# Shaping a minibinder against a bacterial DUF4242 protein

The target is a bacterial protein containing a DUF4242 domain.

Target sequence: MSYTRVQVFEVPLSWSETMKMFRKTVEPSLNALKKQKVVSRWSSVQTGDHKGVCSGMVIAEFPNKAAMNKYLKTMAAIRDGIAADTGMQFWIYHGTVKASG

The binder is a helical minibinder of 87 residues.

Starting sequence: SIEDQAEYRREALIEKKKLLKKYKEILKDKGMSVEEYEKEAEKLMEEYRKVLEELAKKYGASQETVEKNLAELRKHMDFTLKERLAQ

Co-folded model of the target and the binder:
């Protein structure tokens, strides 16, 4: 039973700064987890850039709950570090995939 | 309004980033004790409270929202100090 997790974020950086940080600190770990088949796929989505605050989403899919739990454990320190460095605020949504096309 | 809530969040985030940067600069002073770092963190917390209260008046945010934002700054500064001490 596959799982999806969406992390919605707001961060007081430009999109250029946000992408530099993502490529340096997040993307390598996401790609490593994808090679391990812990993450089935992922995407990073820009949703806005307004008055010095960038908004977006990181979407990840997992083959099962154990994989999602491994992702959470692996990424926790990275996420906490980014939040402490930048002040990033985020909201988390996750659940089982019930239908797809 | 939804727009006022979004403006509150944006301005609060911008200020939080400034304060986190100040705290990271303070932590570069290796001659300070943990107690001295904590005193500096309290000064930044008071500074942020003043800004958040002004923003709450401007945009109509609740006291609960102010306290949540303060708690987030404290959490981030505590994390940064813990990381620094582990070096």
């Amino acid at each position: 039973m596959s799982y999806t997790r969406v992390q919605v974020f707001e961060v007081p950086l430009s999109w250029s700064e946000t992408m530099k940080m993502f490529r340096k600190t997040v993307e390598p770990s996401l790609n490593a987890l994808k090679k391990q088949k812990v993450v089935s796929r992922w995407s990073s989505v820009q949703t806005g850039d307004h008055k010095g605050v960038c908004s977006g989403m990181v979407i990840a899919e997992f083959p099962n709950k154990a994989a999602m739990n491994k992702y959470l454990k692996t990424m926790a320190a990275i996420r906490d570090g980014i939040a402490a460095d930048t002040g990033m605020q985020f909201w988390i949504y996750h659940g089982t995939v019930k239908a797809s096309g | 309004s939804i727009e006022d809530q979004a403006e509150y969040r944006r301005e609060a985030l911008i200020e939080k980033k400034k304060l986190l940067k100040k705290y990271k600069e303070i932590l570069k002073d290796k001659g300070m004790s943990v107690e001295e770092y904590e005193k500096e963190a309290e000064k930044l917390m008071e500074e942020y409270r003043k800004v958040l209260e002004e923003l709450a008046k401007k945009y109509g945010a609740s006291q609960e929202t102010v306290e949540k934002n303060l708690a987030e700054l404290r959490k981030h500064m505590d994390f940064t100090l813990k990381e620094r001490l582990a070096q």

The site on the target combines strand residues (Glu10, Val11, His50, Val53, Gln89, Trp91), loop residues (Pro12, Leu13, Lys51, Gly87) and helical residues, chiefly between Ala77 and Thr86. All structures and effects described here come from a structural model: they are plausible predictions that no experiment has verified.

Each step mutates the working design, the best binder so far, and is compared with it. Mutations always refer to the binder.

## The target's helix and strands

Problem 1. Binder His76, in helix 3, rests against target Ala83 and Ala84. With His76→Phe, is predicted binding tightened or loosened?

Solution. Greatly loosened, so His76 stays. Phenylalanine touches the same two alanines, and the contacts alone do not explain the loss. A larger, wholly nonpolar ring may suit this spot poorly.

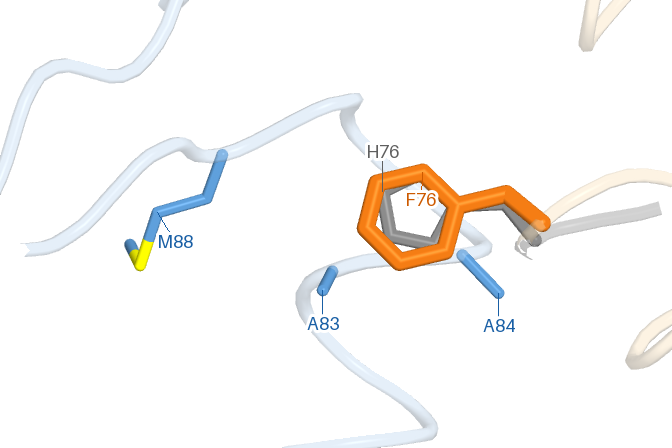
His76→Phe beside target Ala83, Ala84 and Met88, with the old side chain gray, the new one orange and target residues blue. Each close-up shows one of several predicted models, with close polar atoms joined by dashes; some don't hold up in repeat predictions, and the text doesn't count them.

Problem 2. Binder Glu7, in helix 1, forms a salt bridge with target Lys51, while Phe79, in helix 3, lies on target Asp80, Gly81 and Ala84. Could Glu7→Ala/Phe79→Met give a tighter hold?

Solution. No, the predicted hold is much looser, and both are dropped. Ala7 loses the target, and Met79 retains only target Asp80. Binder Arg10 gains a hydrogen bond to target His50, and binder His76 shifts from target Ala84 to Gly87. The missing charge pair, the missing ring or both could be responsible.

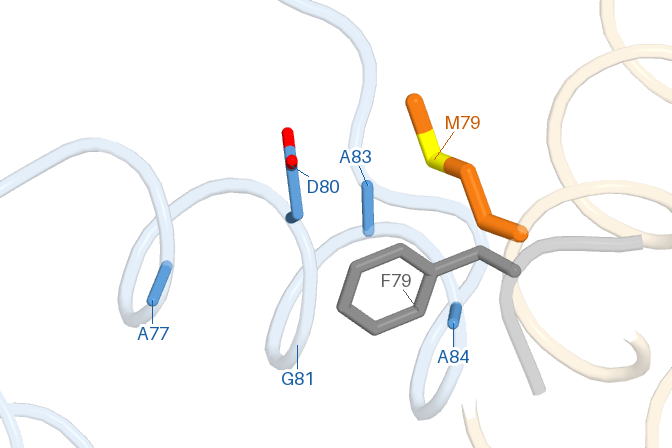
Phe79→Met near target Asp80, Gly81 and Ala84.

Problem 3. Binder Arg9, in helix 1, makes a salt bridge with target Glu10 and leans on target Trp91. Is binding preserved, improved or reduced following Arg9→His?

Solution. Sharply reduced in the model, so Arg9 remains. Histidine only grazes target Gln89, and binder Arg10 replaces Glu7 in packing against target Lys51. Shorter and mostly uncharged, histidine probably cannot serve both the acid and the aromatic ring as arginine does.

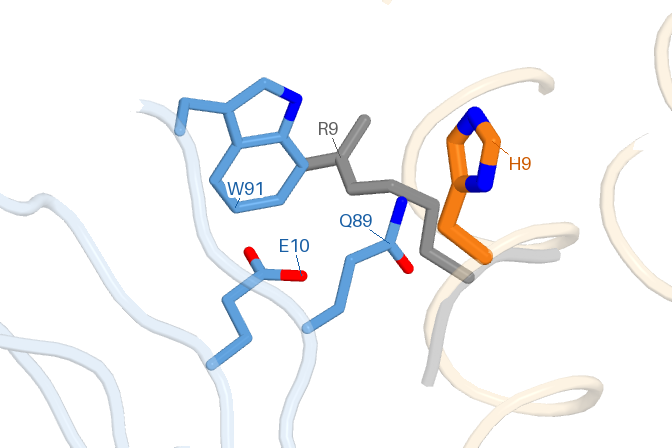
Arg9→His with target Glu10, Gln89 and Trp91.

Problem 4. Binder Leu13, in helix 1, sits against target Glu10 and Pro12, and Phe79 covers target Asp80, Gly81 and Ala84. After Leu13→Ala/Phe79→Tyr, does binding go down?

Solution. Yes, predicted binding falls steeply, and the pair is discarded. The model cannot place this binder reliably, so its contacts are unknown. Alanine may leave a gap where leucine sat, but this step cannot separate the two mutations.

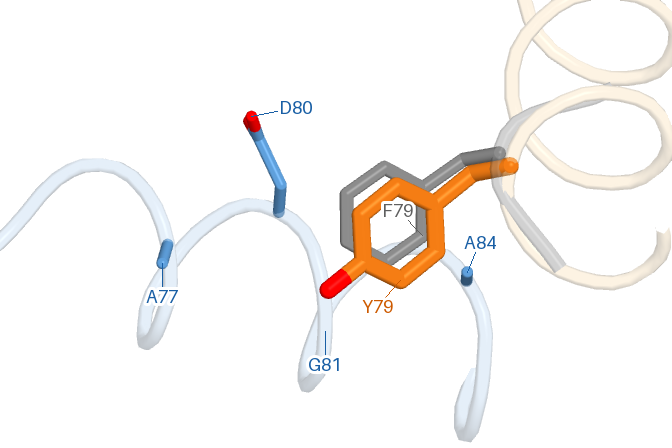
Phe79→Tyr near target Ala77, Asp80, Gly81 and Ala84.

## Around target Pro12 and Val53, and the binder's outer surface

Problem 5. Binder Lys17, in helix 1, touches target Pro12 and hydrogen-bonds to its backbone. Binder Thr80, in helix 3, brushes target Ala84. True or false: the Lys17→Arg/Thr80→Ser variant binds less tightly than the working design.

Solution. False; it is predicted to bind more tightly and becomes the working design. Arg17 keeps both interactions and also reaches target Leu13 and Thr86, while Ser80 still just brushes target Ala84. Arginine's broad, flat end plausibly covers more surface, though the gain belongs to the pair.

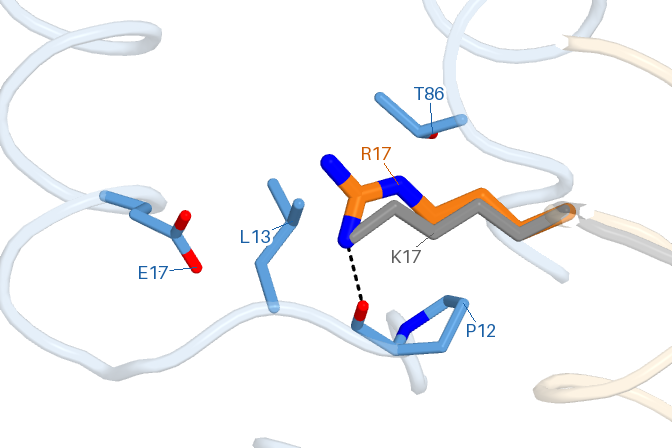
Lys17→Arg among target Pro12, Leu13, Glu17 and Thr86.

Problem 6. Binder Ile14, in helix 1, contacts target Val53, and Phe79 lies on target Asp80, Gly81 and Ala84. With Ile14→Lys/Phe79→Tyr, is predicted binding tightened or loosened?

Solution. Seemingly neither, and the working design stands. Both new residues keep the old partners, presumably through lysine's hydrocarbon stem and tyrosine's ring. Binder Arg9 adds packing on target Glu10, while Glu7 loses its packing on target Lys51. Tyrosine's acceptability here points suspicion toward Leu13→Ala in step 4.

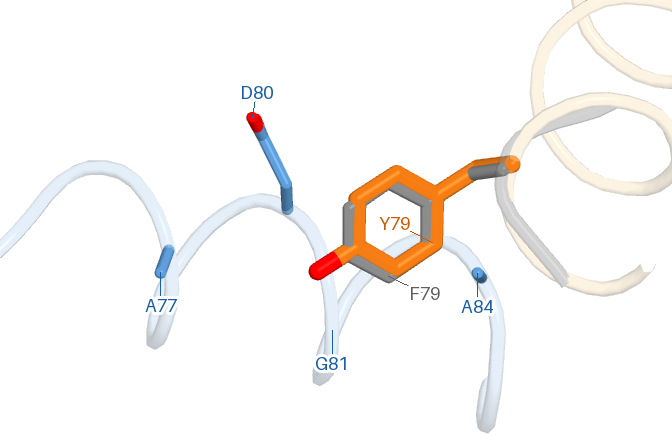
Phe79→Tyr against target Asp80, Gly81 and Ala84.

Problem 7. Binder Asn69, in helix 3, has no lasting contact with the target. Could Asn69→Ser give a tighter hold?

Solution. No, the modelled hold stays similar, and Asn69 is retained. Serine makes no stable contact either, so exchanging these small polar residues probably leaves the interface alone.

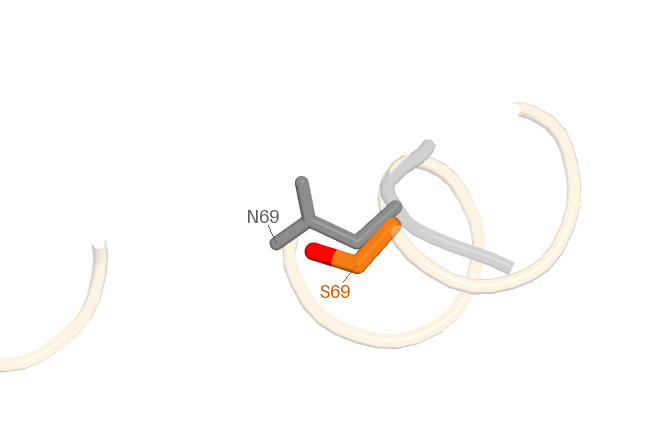
Asn69→Ser, with no target residue near enough to draw.

Problem 8. Binder Lys30 lies in a loop, without a regular target partner. Is binding preserved, improved or reduced following Lys30→Arg?

Solution. Preserved, by prediction, and the mutation is not adopted. Arginine keeps the positive charge and likewise finds no partner, which likely explains the indifference.

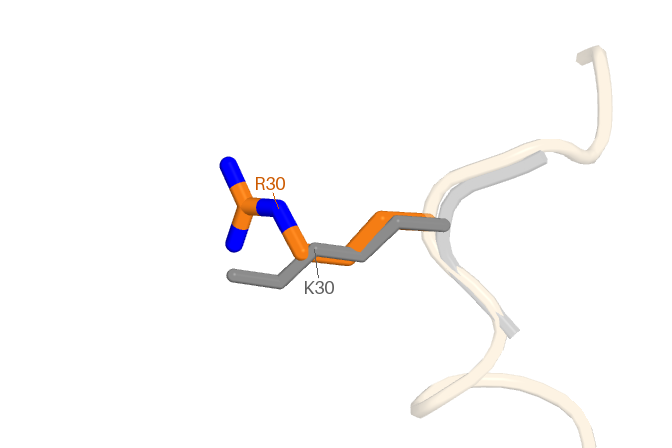
Lys30→Arg, with no target residue close by.

## Target Glu10, Pro12 and Ala84, and the binder's tip

Problem 9. Binder Leu13 nestles against target Glu10 and Pro12. After Leu13→Tyr, does binding go down?

Solution. Yes, it is predicted to drop heavily, so leucine stays. Tyrosine keeps both partners, hydrogen-bonds to target Glu10 and reaches target Val53 and Gln89. However, binder Arg9 comes off target Trp91, and Glu7 stops packing on target Lys51. The bulky ring may make its new contacts at its neighbors' expense.

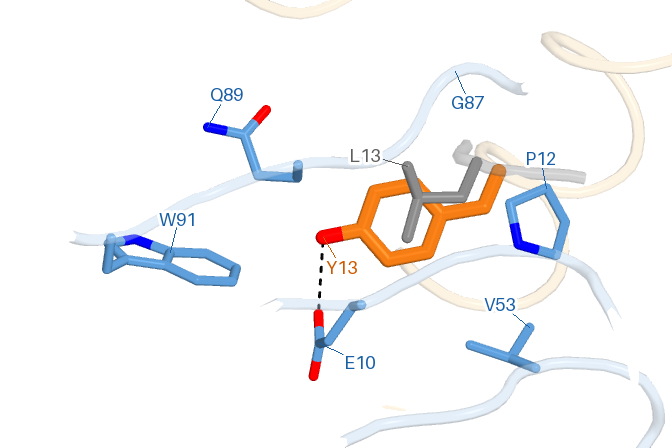
Leu13→Tyr amid target Glu10, Pro12, Val53 and Gln89.

Problem 10. Binder His76 touches target Ala83 and Ala84. True or false: the His76→Asn variant binds less tightly than the working design.

Solution. False; the model has it binding more tightly, and Asn76 joins the working design. Asparagine touches only target Ala84, so added contact is not the explanation. Together with step 1, this suggests that a compact polar group fits beside the target's helix better than a ring.

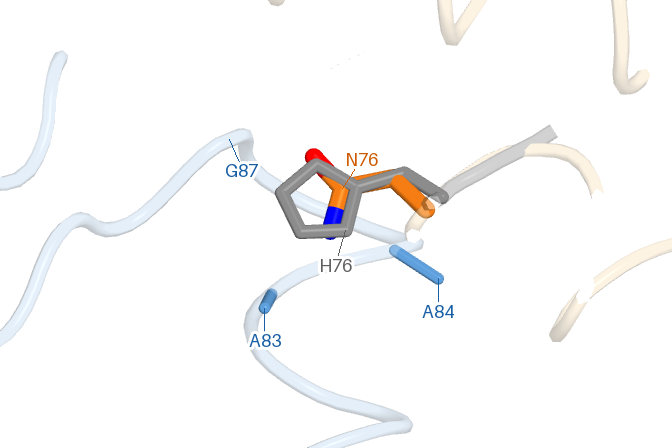
His76→Asn beside target Ala83, Ala84 and Gly87.

Problem 11. Binder Leu13 still rests on target Glu10 and Pro12. With Leu13→Thr, is predicted binding tightened or loosened?

Solution. Markedly loosened, and leucine is kept. Threonine touches target Val11 and Pro12 and hydrogen-bonds to target Gln89, but leaves target Glu10. Binder Glu7 also loses its packing on target Lys51. With alanine, tyrosine and threonine all in poorer designs, this position seems to need leucine's intermediate size and nonpolar shape.

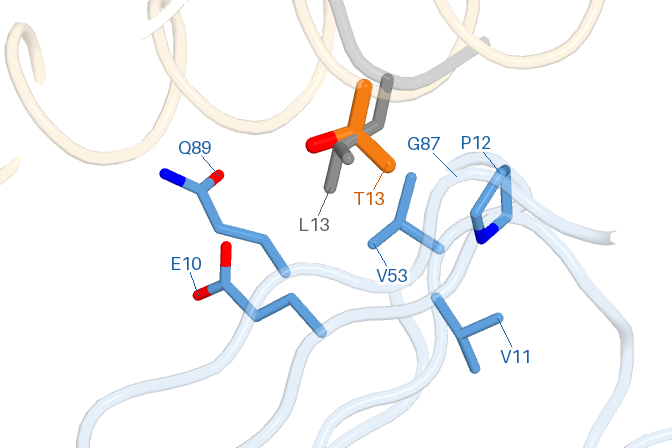
Leu13→Thr with target Glu10, Val11, Pro12 and Gln89.

Problem 12. Binder Ile2, at the start of helix 1, makes no sustained target contact. Could Ile2→Ala give a tighter hold?

Solution. No, the computed hold is much the same, and Ile2 remains. Alanine also stays off the target, so the bulk removed was probably contributing little to the interface.

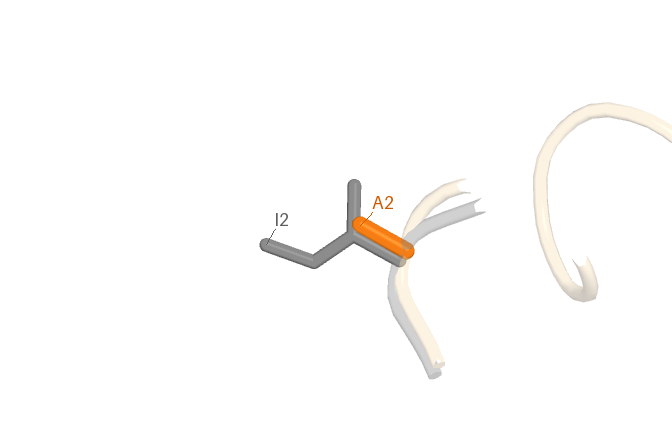
Ile2→Ala, with no target residue in drawing range.

## The target's helix-to-loop junction and the binder's flanks

Problem 13. Binder Arg17 hydrogen-bonds to the backbone of target Pro12 and touches target Pro12, Leu13 and Thr86. Phe79 spans target Asp80, Gly81 and Ala84. Is binding preserved, improved or reduced following Arg17→Ser/Phe79→Lys?

Solution. Greatly reduced in the prediction, and neither is kept. Ser17 still touches target Pro12, but its hydrogen bond goes to the backbone of target Thr86, and it misses target Leu13. Binder Leu13 picks up target Val11. Lys79, like methionine earlier, loses target Gly81, whose lack of a side chain may suit a flat ring. Either loss of coverage could matter.

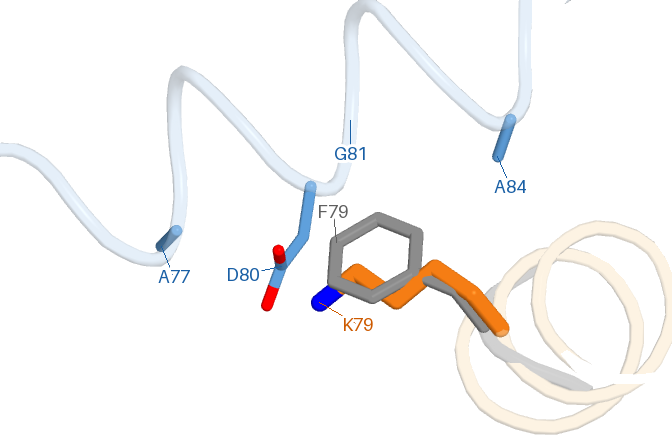
Phe79→Lys near target Asp80, Gly81 and Ala84.

Problem 14. Binder Lys39, in helix 2, and Lys68, in helix 3, have no consistent target partners. After Lys39→Ala/Lys68→Arg, does binding go down?

Solution. No, predicted binding stays level, and the working design is unchanged. Neither replacement engages the target, so the lost positive charge is presumably too remote to matter much.

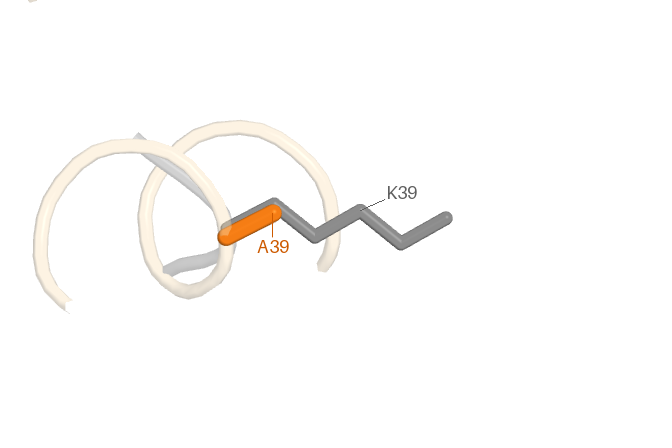
Lys39→Ala, with no target residue nearby.

Problem 15. Binder Leu20, in helix 1, lightly touches target Ala83, Ala84, Thr86 and Gly87. True or false: the Leu20→Met variant binds less tightly than the working design.

Solution. True, it is predicted to bind far less tightly, so Leu20 stays. Methionine settles against target Ala84, and binder Phe79 loses that same residue. The longer side chain may intrude on the ring's space, making this lightly touching position more demanding than it looks.

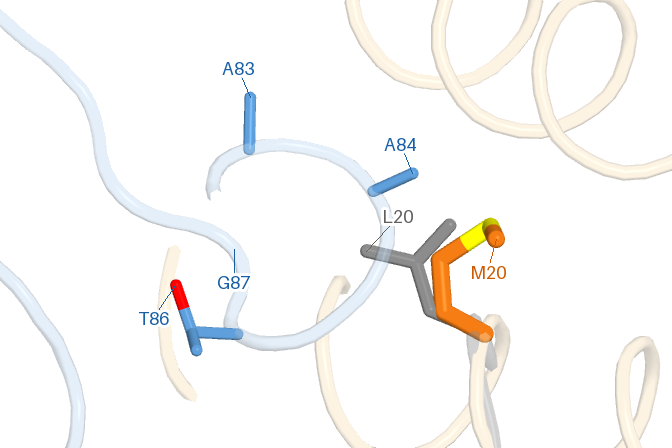
Leu20→Met facing target Ala83, Ala84, Thr86 and Gly87.

Problem 16. Binder Glu35 and Glu36, in helix 2, form no persistent target contacts. With Glu35→Lys/Glu36→Gln, is predicted binding tightened or loosened?

Solution. Apparently neither, and both glutamates remain. The new residues also stay clear of the target, probably why even a sizeable shift in charge has little effect.

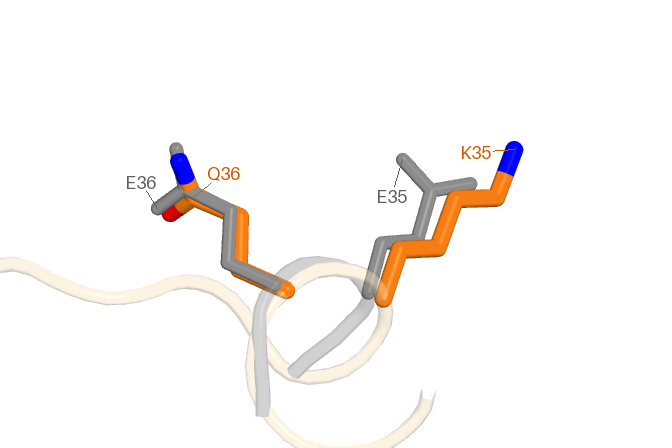
Glu35→Lys/Glu36→Gln, with no target residue close enough to show.

Problem 17. Binder Glu83, in helix 3, has no steady partner on the target. Could Glu83→Ala give a tighter hold?

Solution. No, the expected hold stays similar, and the mutation is set aside. Alanine gains no contact and, being comfortable in helices, likely leaves the local structure intact.

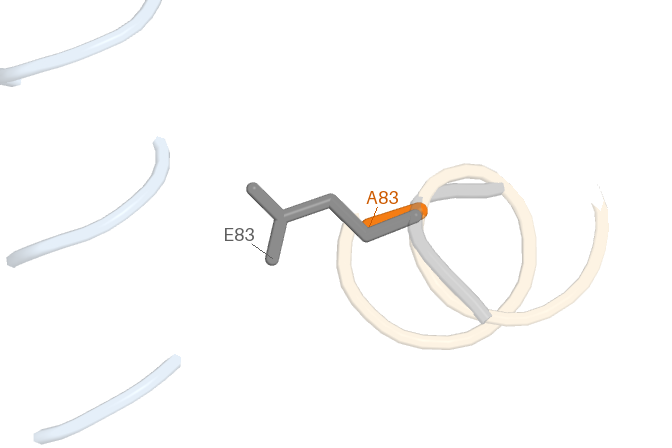
Binder Glu83→Ala, with no neighboring target residue to draw.

Problem 18. Binder Ile14 contacts target Val53. Arg17 touches target Pro12, Leu13 and Thr86 and hydrogen-bonds to the Pro12 backbone. Is binding preserved, improved or reduced following Ile14→Leu/Arg17→Phe?

Solution. Preserved in the model, so the working design stands. Leu14 keeps target Val53, and Phe17 covers arginine's three partners without the hydrogen bond. Binder Leu13 adds target Val11, Val53 and Gly87, while Glu7 loses its packing on target Lys51. Broad coverage may matter more than charge at position 17, although the extra packing nearby could be compensating.

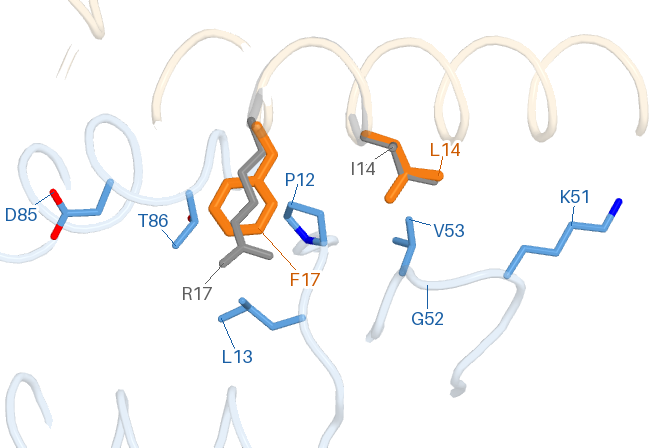
Ile14→Leu/Arg17→Phe near target Pro12, Leu13, Val53 and Thr86.

## What the target wants

The best design carries Lys17→Arg/His76→Asn/Thr80→Ser. It is predicted to bind far better than the starting design, and its interface is modelled with confidence.

Final sequence: SIEDQAEYRREALIEKRKLLKKYKEILKDKGMSVEEYEKEAEKLMEEYRKVLEELAKKYGASQETVEKNLAELRKNMDFSLKERLAQ

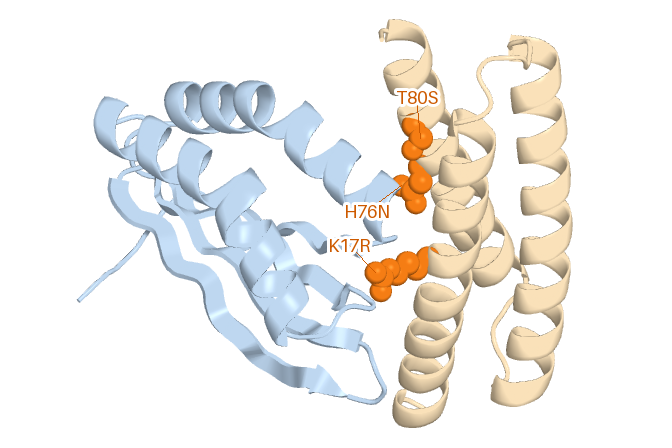
The final complex, with the target pale blue, the binder pale orange and side chains that differ from the start as orange spheres.

Binder helices 1 and 3 carry the interface. In helix 1, the predictions favor Arg9 against target Glu10 and Trp91, a medium-sized nonpolar Leu13 against target Glu10 and Pro12, and a broad side chain at 17 across target Pro12, Leu13 and Thr86. Leucine is preferred to methionine at 20, whereas position 14 appears to accept several side chains able to touch target Val53.

The final model also pairs binder Glu7 with target Lys51, Arg10 with target His50 and Val53, Lys16 with the backbone of target Gly87, and Lys24 with target Asp85. None of these binder residues is tested alone.

In helix 3, the predictions favor compact, polar Asn76 beside target Ala84. An aromatic ring at 79 seems to suit target Asp80, Gly81 and Ala84, though that evidence comes from paired mutations.

The predictions argue against shortening Arg9, shrinking or enlarging Leu13, lengthening Leu20 and placing phenylalanine at 76. Mutations away from the interface make little predicted difference, and an extra hydrogen bond appears no substitute for a side chain that fits.